Substitutions in a minibinder against beta-lactamase

The starting design is a 68-residue minibinder that rests its third and fourth helices against a gammaproteobacterial beta-lactamase. Every structure and outcome here is predicted, not measured.

Target: MKRVFAALLMLCTTLVDADDWQDSPAVAALFRAQNISGTFVVYDVSANQMIGFDHHRANLRYPPAATFNLPHTLIGLSTGSVSDLDDSRSLDISLREALISHDPDAYQTLARLIGPIQMQWHLSALIYGNREFGSVLDTFWHDGPLQISAIEQVRFLSLLSRDALPFSREILSDVRELVLQEQGDDWRLYAISGIDEASGTGVGWWVGWLTRGEQLYTFALNLDVNNESDITQQVQLGRKSLTAMGLLELK

Starting design: MRKAKLSREEIIEIAKKYGIEKLVEVLKSIPLDIAEGIVKYYEFLSKKKSKEELKELADRHYDYLKNQ

Co-folded model of the target and the binder:
């Protein structure tokens, strides 16, 4: 009993303790004021520091839903399953259009074209969340088995935004520009949303990054959703949280 | 259950073959199935990319893997 218990504790602590976290009371206040169960994390890439609300929840894994469309598009281009972002022959829609519109049928077809072997090698290369896709190849990012935490999202996005993922720089540049949401003279905001309404209860996501001059911040929000939830709630709370941290200007 | 079909030694030899030696430190320490998936990914890329291009990708990839 003692030996097994000690081994499990060491394994758990080794796998979990990998970040430098600081609580944000301002973000906590925003979640509490709206009675929202969720987390928001910003990774300050230059400082190698995470700041946010609900460190415990930020480490819990959930299905990524449509936020997986971002790495999925990279994988599709890398495998040659689609020859370029504007090729519509394989999916009856281009990947450019599919990513912008969150077209679920396009991504189900893309997963079938990639196939399980290439999908596994790419998920391993990215170490994307738990890397599990089970036996159902065309829905694994919505209902499980694929799961990822908010902390894992911000680390993945820090590499996407810095050309640090093992894809060509051209593929990375092209795909990043598809999720540009807003920009000013010296800043750009990139983001993608995901929500799973089909299971009755689930998790909504808003994840992305912000550049300001040479500064880079990646962020991830997740929250509990129900039948009355929509993507507007995730986006608005995430933008208010960035504003409260001084990373976005009030509008 | 083990999914890996390659030994740790075979994985490291594949990394050397394709010029991604920067990754060897990480490949020695991560779970065997993940390490196999990574070298298989680079083996796949080698069909279209030069050894120098693979090294450039691996140098960028190392920073991610080291910080996991």
């Amino acid at each position: 009993m003692k030996r097994v218990f000690a081994a499990l504790l060491m394994l758990c602590t080794t796998l979990v303790d990998a970040d430098d976290w600081q609580d944000s009371p301002a973000v906590a206040a925003l979640f509490r004021a709206q009675n929202i169960s969720g987390t928001f994390v910003v990774y300050d890439v230059s400082a190698n520091q995470m700041i946010g609300f609900d460190h415990h929840r930020a480490n819990l894994r959930y299905p990524p839903a449509a936020t997986f469309n971002l790495p999925h598009t990279l994988i599709g281009l890398s495998t040659g399953s689609v020859s370029d972002l504007d090729d519509s022959r394989s999916l009856d829609i281009s990947l450019r259009e599919a990513l912008i519109s969150h077209d679920p049928d396009a991504y189900q077809t893309l997963a079938r074209l990639i196939g399980p072997i290439q999908m596994q090698w790419h998920l391993s290369a990215l170490i994307y969340g738990n890397r599990e896709f089970g036996s159902v190849l065309d829905t694994f990012w919505h209902d499980g088995p694929l799961q990822i935490s908010a902390i894992e999202q911000v680390r993945f996005l820090s590499l996407l935004s810095r050309d640090a993922l093992p894809f060509s720089r051209e593929i990375l540049s092209d795909v990043r520009e598809l999720v540009l949401q807003e920009q000013g003279d010296d800043w750009r905001l990139y983001a993608i949303s995901g929500i799973d309404e089909a299971s009755g209860t689930g998790v909504g996501w808003w994840v992305g990054w912000l550049t300001r001059g040479e500064q880079l911040y990646t962020f991830a929000l997740n929250l509990d959703v129900n039948n009355e939830s929509d993507i507007t709630q995730q986006v608005q709370l995430g933008r208010k949280s960035l504003t409260a941290m001084g990373l976005l200007e009030l509008k | 259950m083990r999914k890996a079909k390659l030994s740790r030694e075979e994985i490291i030899e594949i990394a050397k073959k394709y010029g991604i030696e920067k990754l060897v430190e990480v490949l020695k320490s991560i779970p065997l199935d993940i390490a196999e998936g990574i070298v298989k990914y680079y083996e796949f890329l080698s069909k279209k990319k030069s050894k120098e291009e693979l090294k450039e990708l691996a140098d960028r990839h190392y920073d991610y893997l080291k910080n996991q």

On the binder's third helix, K40, Y41 and F44 gather around target W121, H122 and A125, while D33 and I34 meet target R131. On the fourth, L57, H61, Y64 and L65 cover target P166, F167 and the stretch from A125 to I127. Binder R60 hydrogen-bonds to the backbone of target D163, L165 and F167, and binder E56 pairs with target R169.

Each mutant is built from and compared with the parent sequence, the best design up to that point. Only a mutant that improves on it replaces it.

Problem: Could you tell me whether E56L improves this binder's predicted affinity?

Solution: No, predicted affinity drops. Leucine gives up the salt bridge to target R169 and finds no lasting contact in exchange, which probably explains the loss.

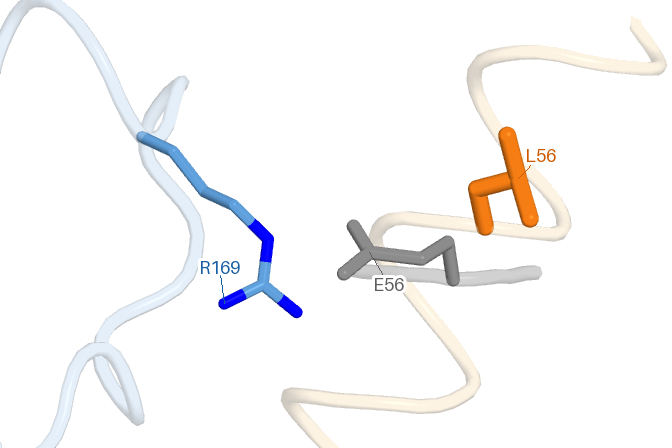
E56L beside target R169, with the old side chain gray, the new one orange and target residues blue. The close-ups each come from a single predicted structure, whose polar contacts are dashed; the text goes by what most predictions agree on, which may be fewer bonds.

Problem: Say we engineer Y41E into the binder. Is a gain, a loss or no real change expected?

Solution: A large predicted loss. Tyrosine lies against target H122, A125 and P166 and hydrogen-bonds to the P166 backbone. With glutamate the binder cannot be placed reliably, likely because a charge suits this largely nonpolar pocket poorly.

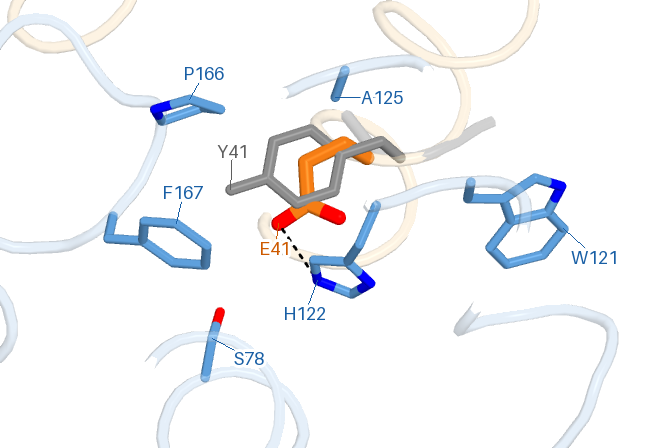
Y41E among target W121, H122, A125, P166 and F167.

Problem: Is Y41S+F44K+E56K+R60Q a gain, a loss or neutral for predicted binding?

Solution: A large predicted loss, with no dependable binding arrangement. The mutant removes the ring at 41, the ring at 44 that meets target T79, Q118 and W121, and both charged residues facing the target's R169 region. The blame cannot be apportioned.

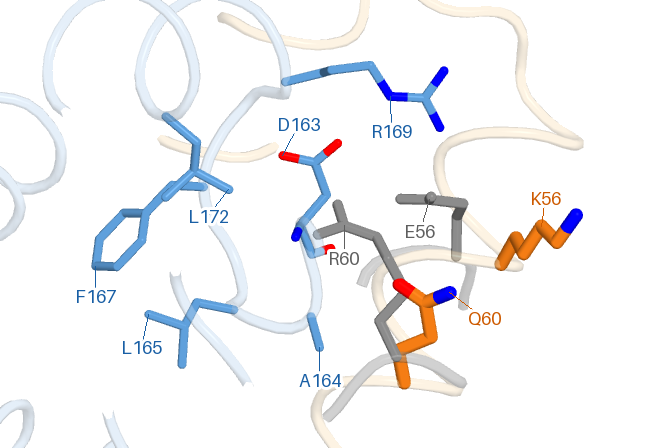
R60Q and E56K near target D163, L165, F167 and R169.

Problem: How does Y41F+Q68L change predicted binding?

Solution: It boosts predicted binding and becomes the parent sequence. Phenylalanine gives up the hydrogen bond to target P166 but keeps the pocket contacts and adds target W121 and F167. L68 only grazes the target, and binder Y64 loses its packing against target L126. Better nonpolar packing at 41 is plausible, though neither substitution is tested alone.

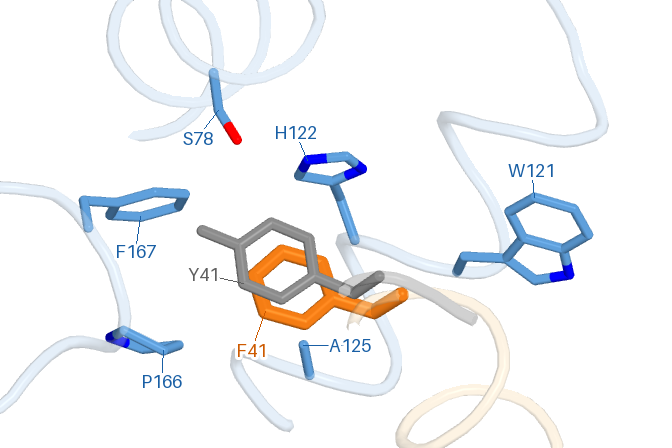
Y41F among target W121, H122, A125, P166 and F167.

Problem: What does R2G+K40L+F41Q+L68R do to predicted affinity?

Solution: It lowers predicted affinity sharply, leaving the binder's position uncertain. In the parent sequence, R2 touches target Q120, K40 leans on target W121 and F41 fills its pocket. Another polar residue at 41 is the natural suspect, but it is not isolated.

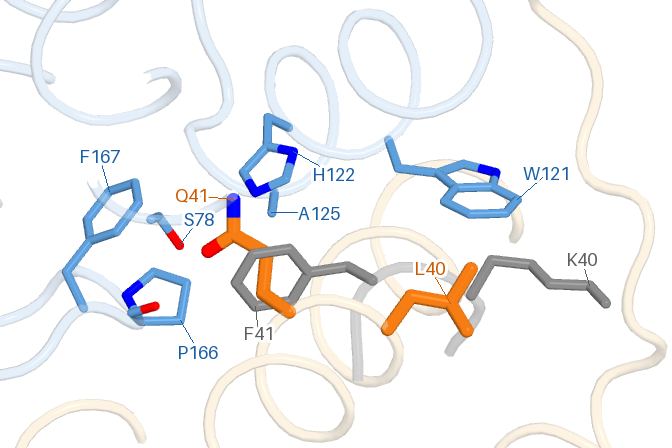
F41Q and K40L near target W121, H122, A125 and P166.

Problem: Would G37D strengthen the binder's modelled grip?

Solution: Yes, predicted binding strengthens, and this mutant is the new parent sequence. Glycine hardly reaches target W121 and S124, whereas aspartate nestles against both and hydrogen-bonds to S124. That apparently outweighs the loss of binder D33's salt bridge to target R131 and of binder F41's contacts with target W121 and F167.

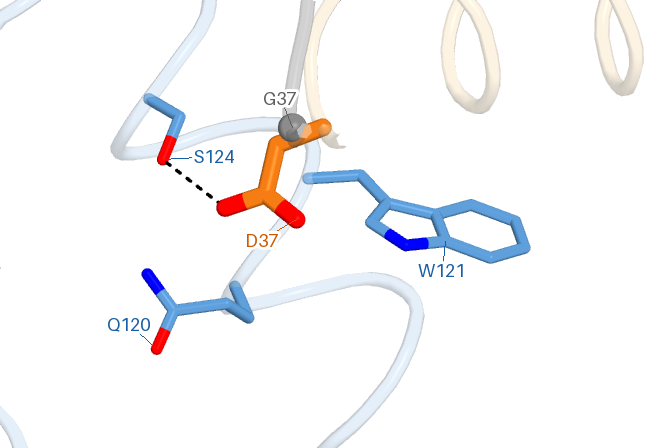
G37D beside target Q120, W121 and S124.

Problem: Can you tell me whether F41N+L45W improves predicted affinity?

Solution: No, predicted affinity falls steeply. N41 touches target W121 and H122 but abandons A125 and P166, and binder Y64 slips off target I127. W45 gains a hydrogen bond to target S78, which seemingly cannot make up for the poorly filled pocket.

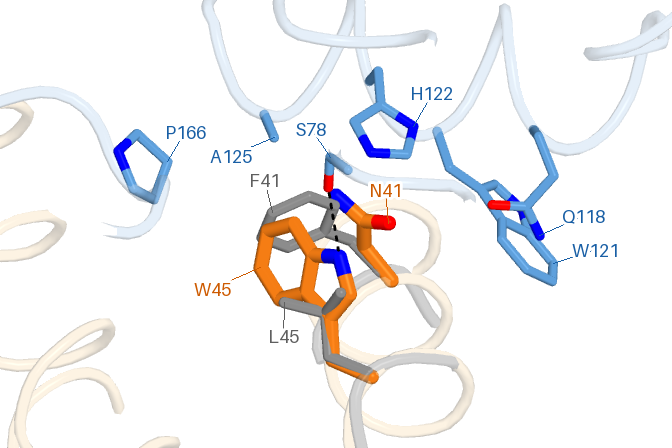
F41N and L45W near target S78, W121, H122, A125 and P166.

Problem: Suppose we introduce R60K+Y64F. Is the prediction a gain, a loss or no real change?

Solution: A large predicted loss. K60 keeps the backbone hydrogen bonds and adds a salt bridge to target D163, but leaves target R169. F64 loses the hydrogen bond to the target's L126 backbone and trades I127 for L165 and P166. These contacts do not explain so large a drop.

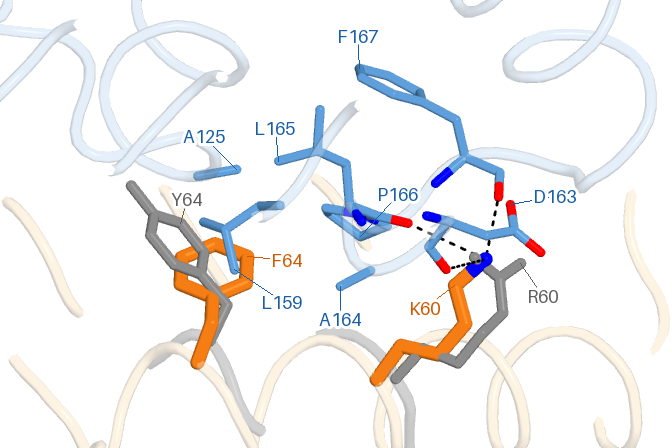
R60K and Y64F near target L159, D163, L165, P166 and F167.

Problem: How would you label I34D+S50D+H61M+L68R for predicted binding: gain, loss or neutral?

Solution: A large predicted loss, and no trustworthy complex emerges. Charges replace I34, which lies against target R131, and L68, which now rests on target I127. Methionine cannot reproduce H61's hydrogen bond to the target's A125 backbone. Any of these might matter, whereas S50 has no regular partner to lose.

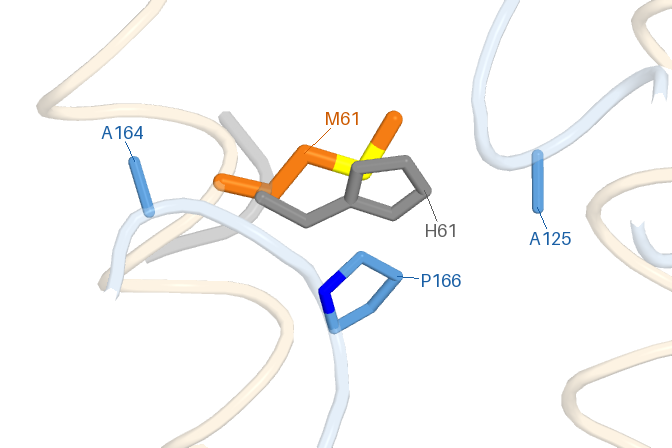
H61M laid onto the earlier design's pose, beside target A125, A164 and P166.

Problem: Briefly, how does D37E change modelled binding?

Solution: It badly erodes modelled binding. Glutamate retains the contacts with target W121 and S124, hydrogen bond included, and adds Q120 and a salt bridge to R131. The contacts offer no explanation, though the longer side chain may be harder to accommodate.

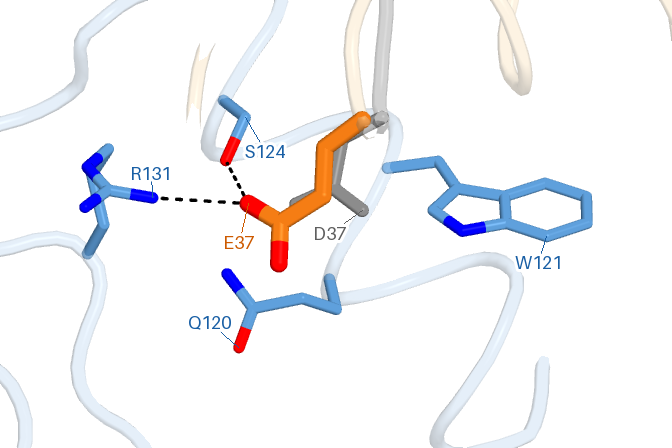
D37E among target Q120, W121, S124 and R131.

Problem: What is I34V+Y42F expected to do to affinity?

Solution: It lowers predicted affinity. The shorter V34 only brushes target R131, while either ring at 42 just skims target P166. Binder H61 loses its packing against target A125, and binder Y64 its hydrogen bond to target L126, so the effect may be indirect.

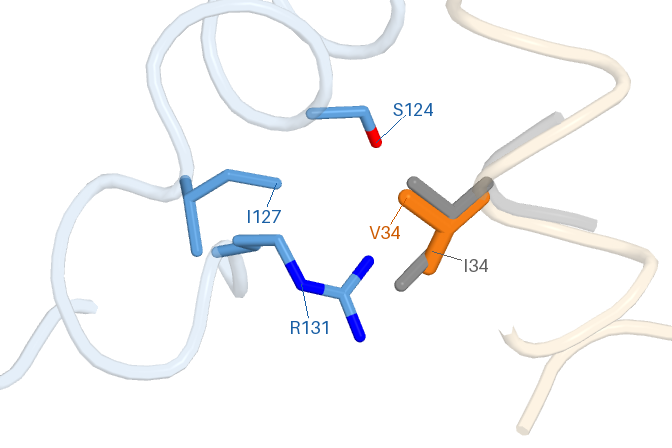
I34V beside target S124, I127 and R131.

Problem: Would D33S+I34W+E56F+L57Y tighten the predicted grip?

Solution: No, the predicted grip weakens. S33 lets go of target R131, W34 adds contact with target S124, and Y57 covers target P166 and F167 as leucine does. F56 leans on target R169 without a salt bridge, a loss that fits the E56L result but is not isolated here.

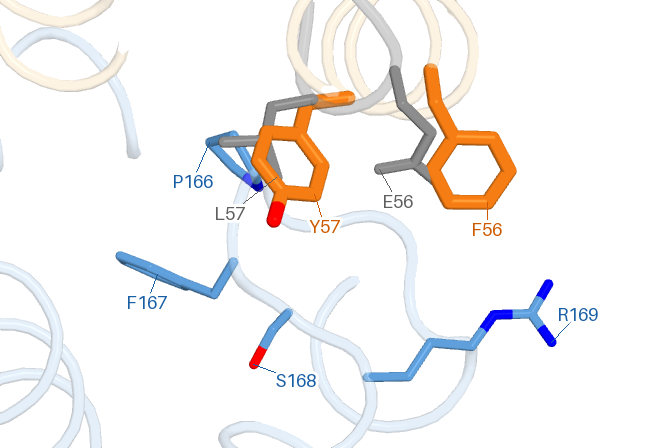
L57Y and E56F near target P166, F167, S168 and R169.

Problem: Could you say whether D37S+I38V+Y64M+L68M improves predicted affinity?

Solution: No, predicted affinity is about steady, and the parent sequence stays. S37 loses the hydrogen bond to target S124, and V38 remains marginal. M64 covers target L126, I127 and L159 without tyrosine's hydrogen bond, and M68 keeps target I127. Binder D33 regains its salt bridge to target R131, so gains and losses may cancel.

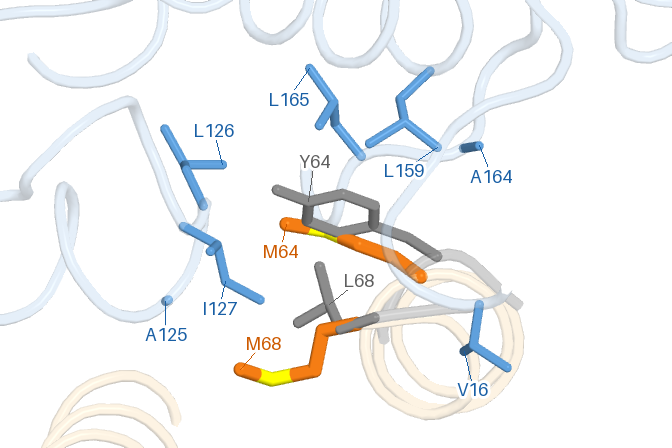
Y64M and L68M near target V16, L126, I127 and L159.

Problem: Say we make E56K. Does the model give a gain, a loss or no real change?

Solution: A predicted loss. Lysine breaks the salt bridge and brings a like charge toward target R169. Binder D33 pairs with target R131 again, apparently without compensating.

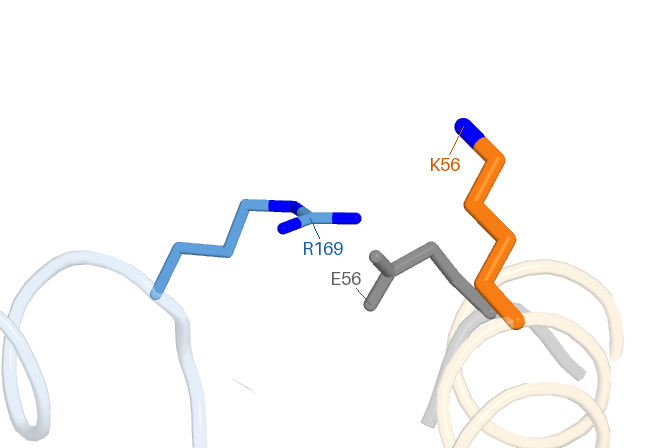
E56K beside target R169.

Problem: Does S29E+K40F+E56D+Y64M count as a predicted gain, a loss or neutral?

Solution: A predicted gain, making this the parent sequence. F40 sets a ring against target W121 in place of lysine, D56 preserves the salt bridge to target R169, and M64 covers target L126, I127 and L159. E29 stays clear of the target, while binder D37 adds a hydrogen bond to target Q120. Aromatic packing at 40 may help, but no single substitution can be credited.

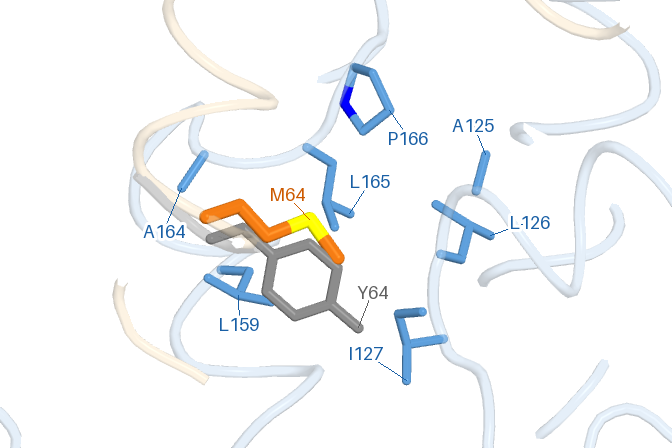
Y64M among target L126, I127, L159, L165 and P166.

Problem: In short, how does I34D+F41S+R60K+M64L alter predicted binding?

Solution: It severely erodes predicted binding, and the model cannot settle on a placement. Serine takes the ring out of the pocket formed by target H122, A125 and P166, a likely cause. However, the other substitutions all alter contacting residues too.

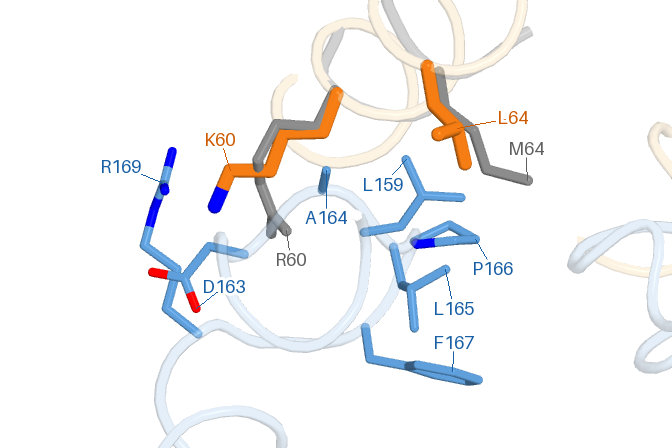
M64L and R60K laid onto the earlier design's pose, near target L159, D163, L165 and R169.

Problem: What does I34D alone do to predicted affinity?

Solution: It lowers predicted affinity. Aspartate forms a salt bridge with target R131 but gives up isoleucine's packing against I127 and R131, and binder D37 loses its hydrogen bond to target Q120. Nonpolar contact seems worth more here than a charge pair.

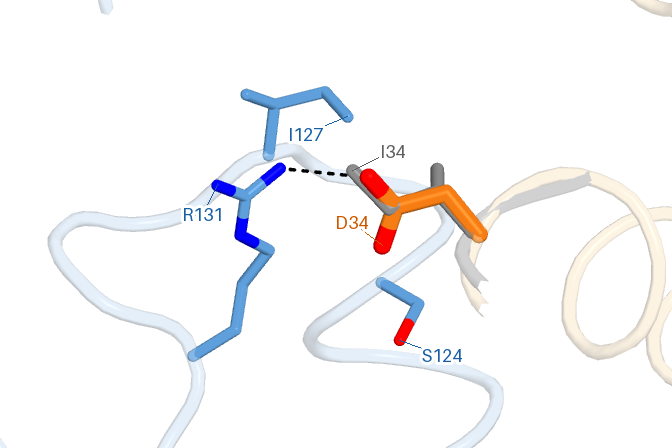
I34D beside target S124, I127 and R131.

Problem: Would I34V alone strengthen the computed grip?

Solution: No, predicted binding stays roughly where it is, and the parent sequence stands. Valine meets target I127 and R131 only lightly, yet seems adequate. This casts suspicion on Y42F in the earlier pairing, although the background sequence differs.

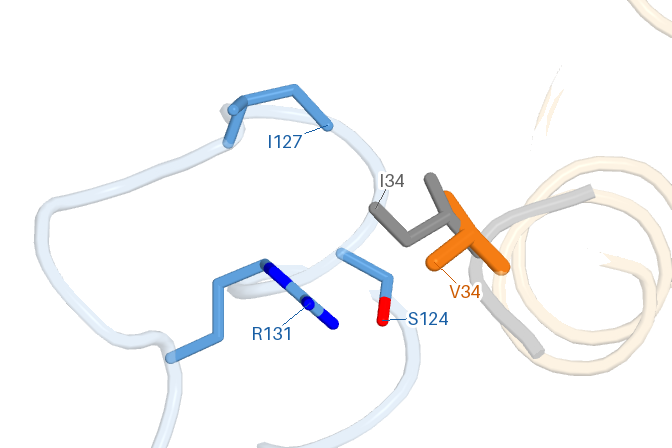
I34V next to target S124, I127 and R131.

The best design overall carries S29E+G37D+K40F+Y41F+E56D+Y64M+Q68L. It is predicted to bind far better than the starting design, with a confidently modelled interface.

Final design: MRKAKLSREEIIEIAKKYGIEKLVEVLKEIPLDIAEDIVFFYEFLSKKKSKEELKDLADRHYDMLKNL

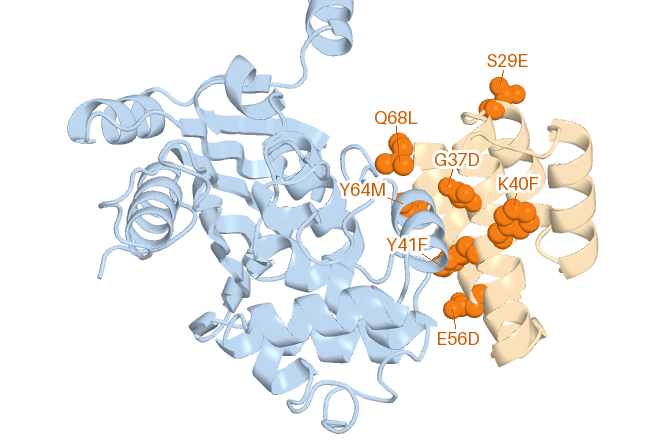
The whole final complex, with the target pale blue, the binder pale orange and side chains that differ from the start as orange spheres.

For this target, the predictions favor an aromatic ring at binder position 41, against target H122, A125 and P166. Every mutant with a charged or smaller polar residue there fares far worse. They also favor aspartate at 37 beside target S124, an acidic residue at 56 facing target R169, and isoleucine or valine at 34.

With less direct evidence, the predictions support phenylalanines at 40 and 44 around target W121, nonpolar side chains at 57, 64, 65 and 68, and keeping R60 and H61 to hydrogen-bond with the target backbone. They argue against glutamate at 37, aspartate at 34 and losing the negative charge at 56. A new salt bridge alone does not make a better predicted binder.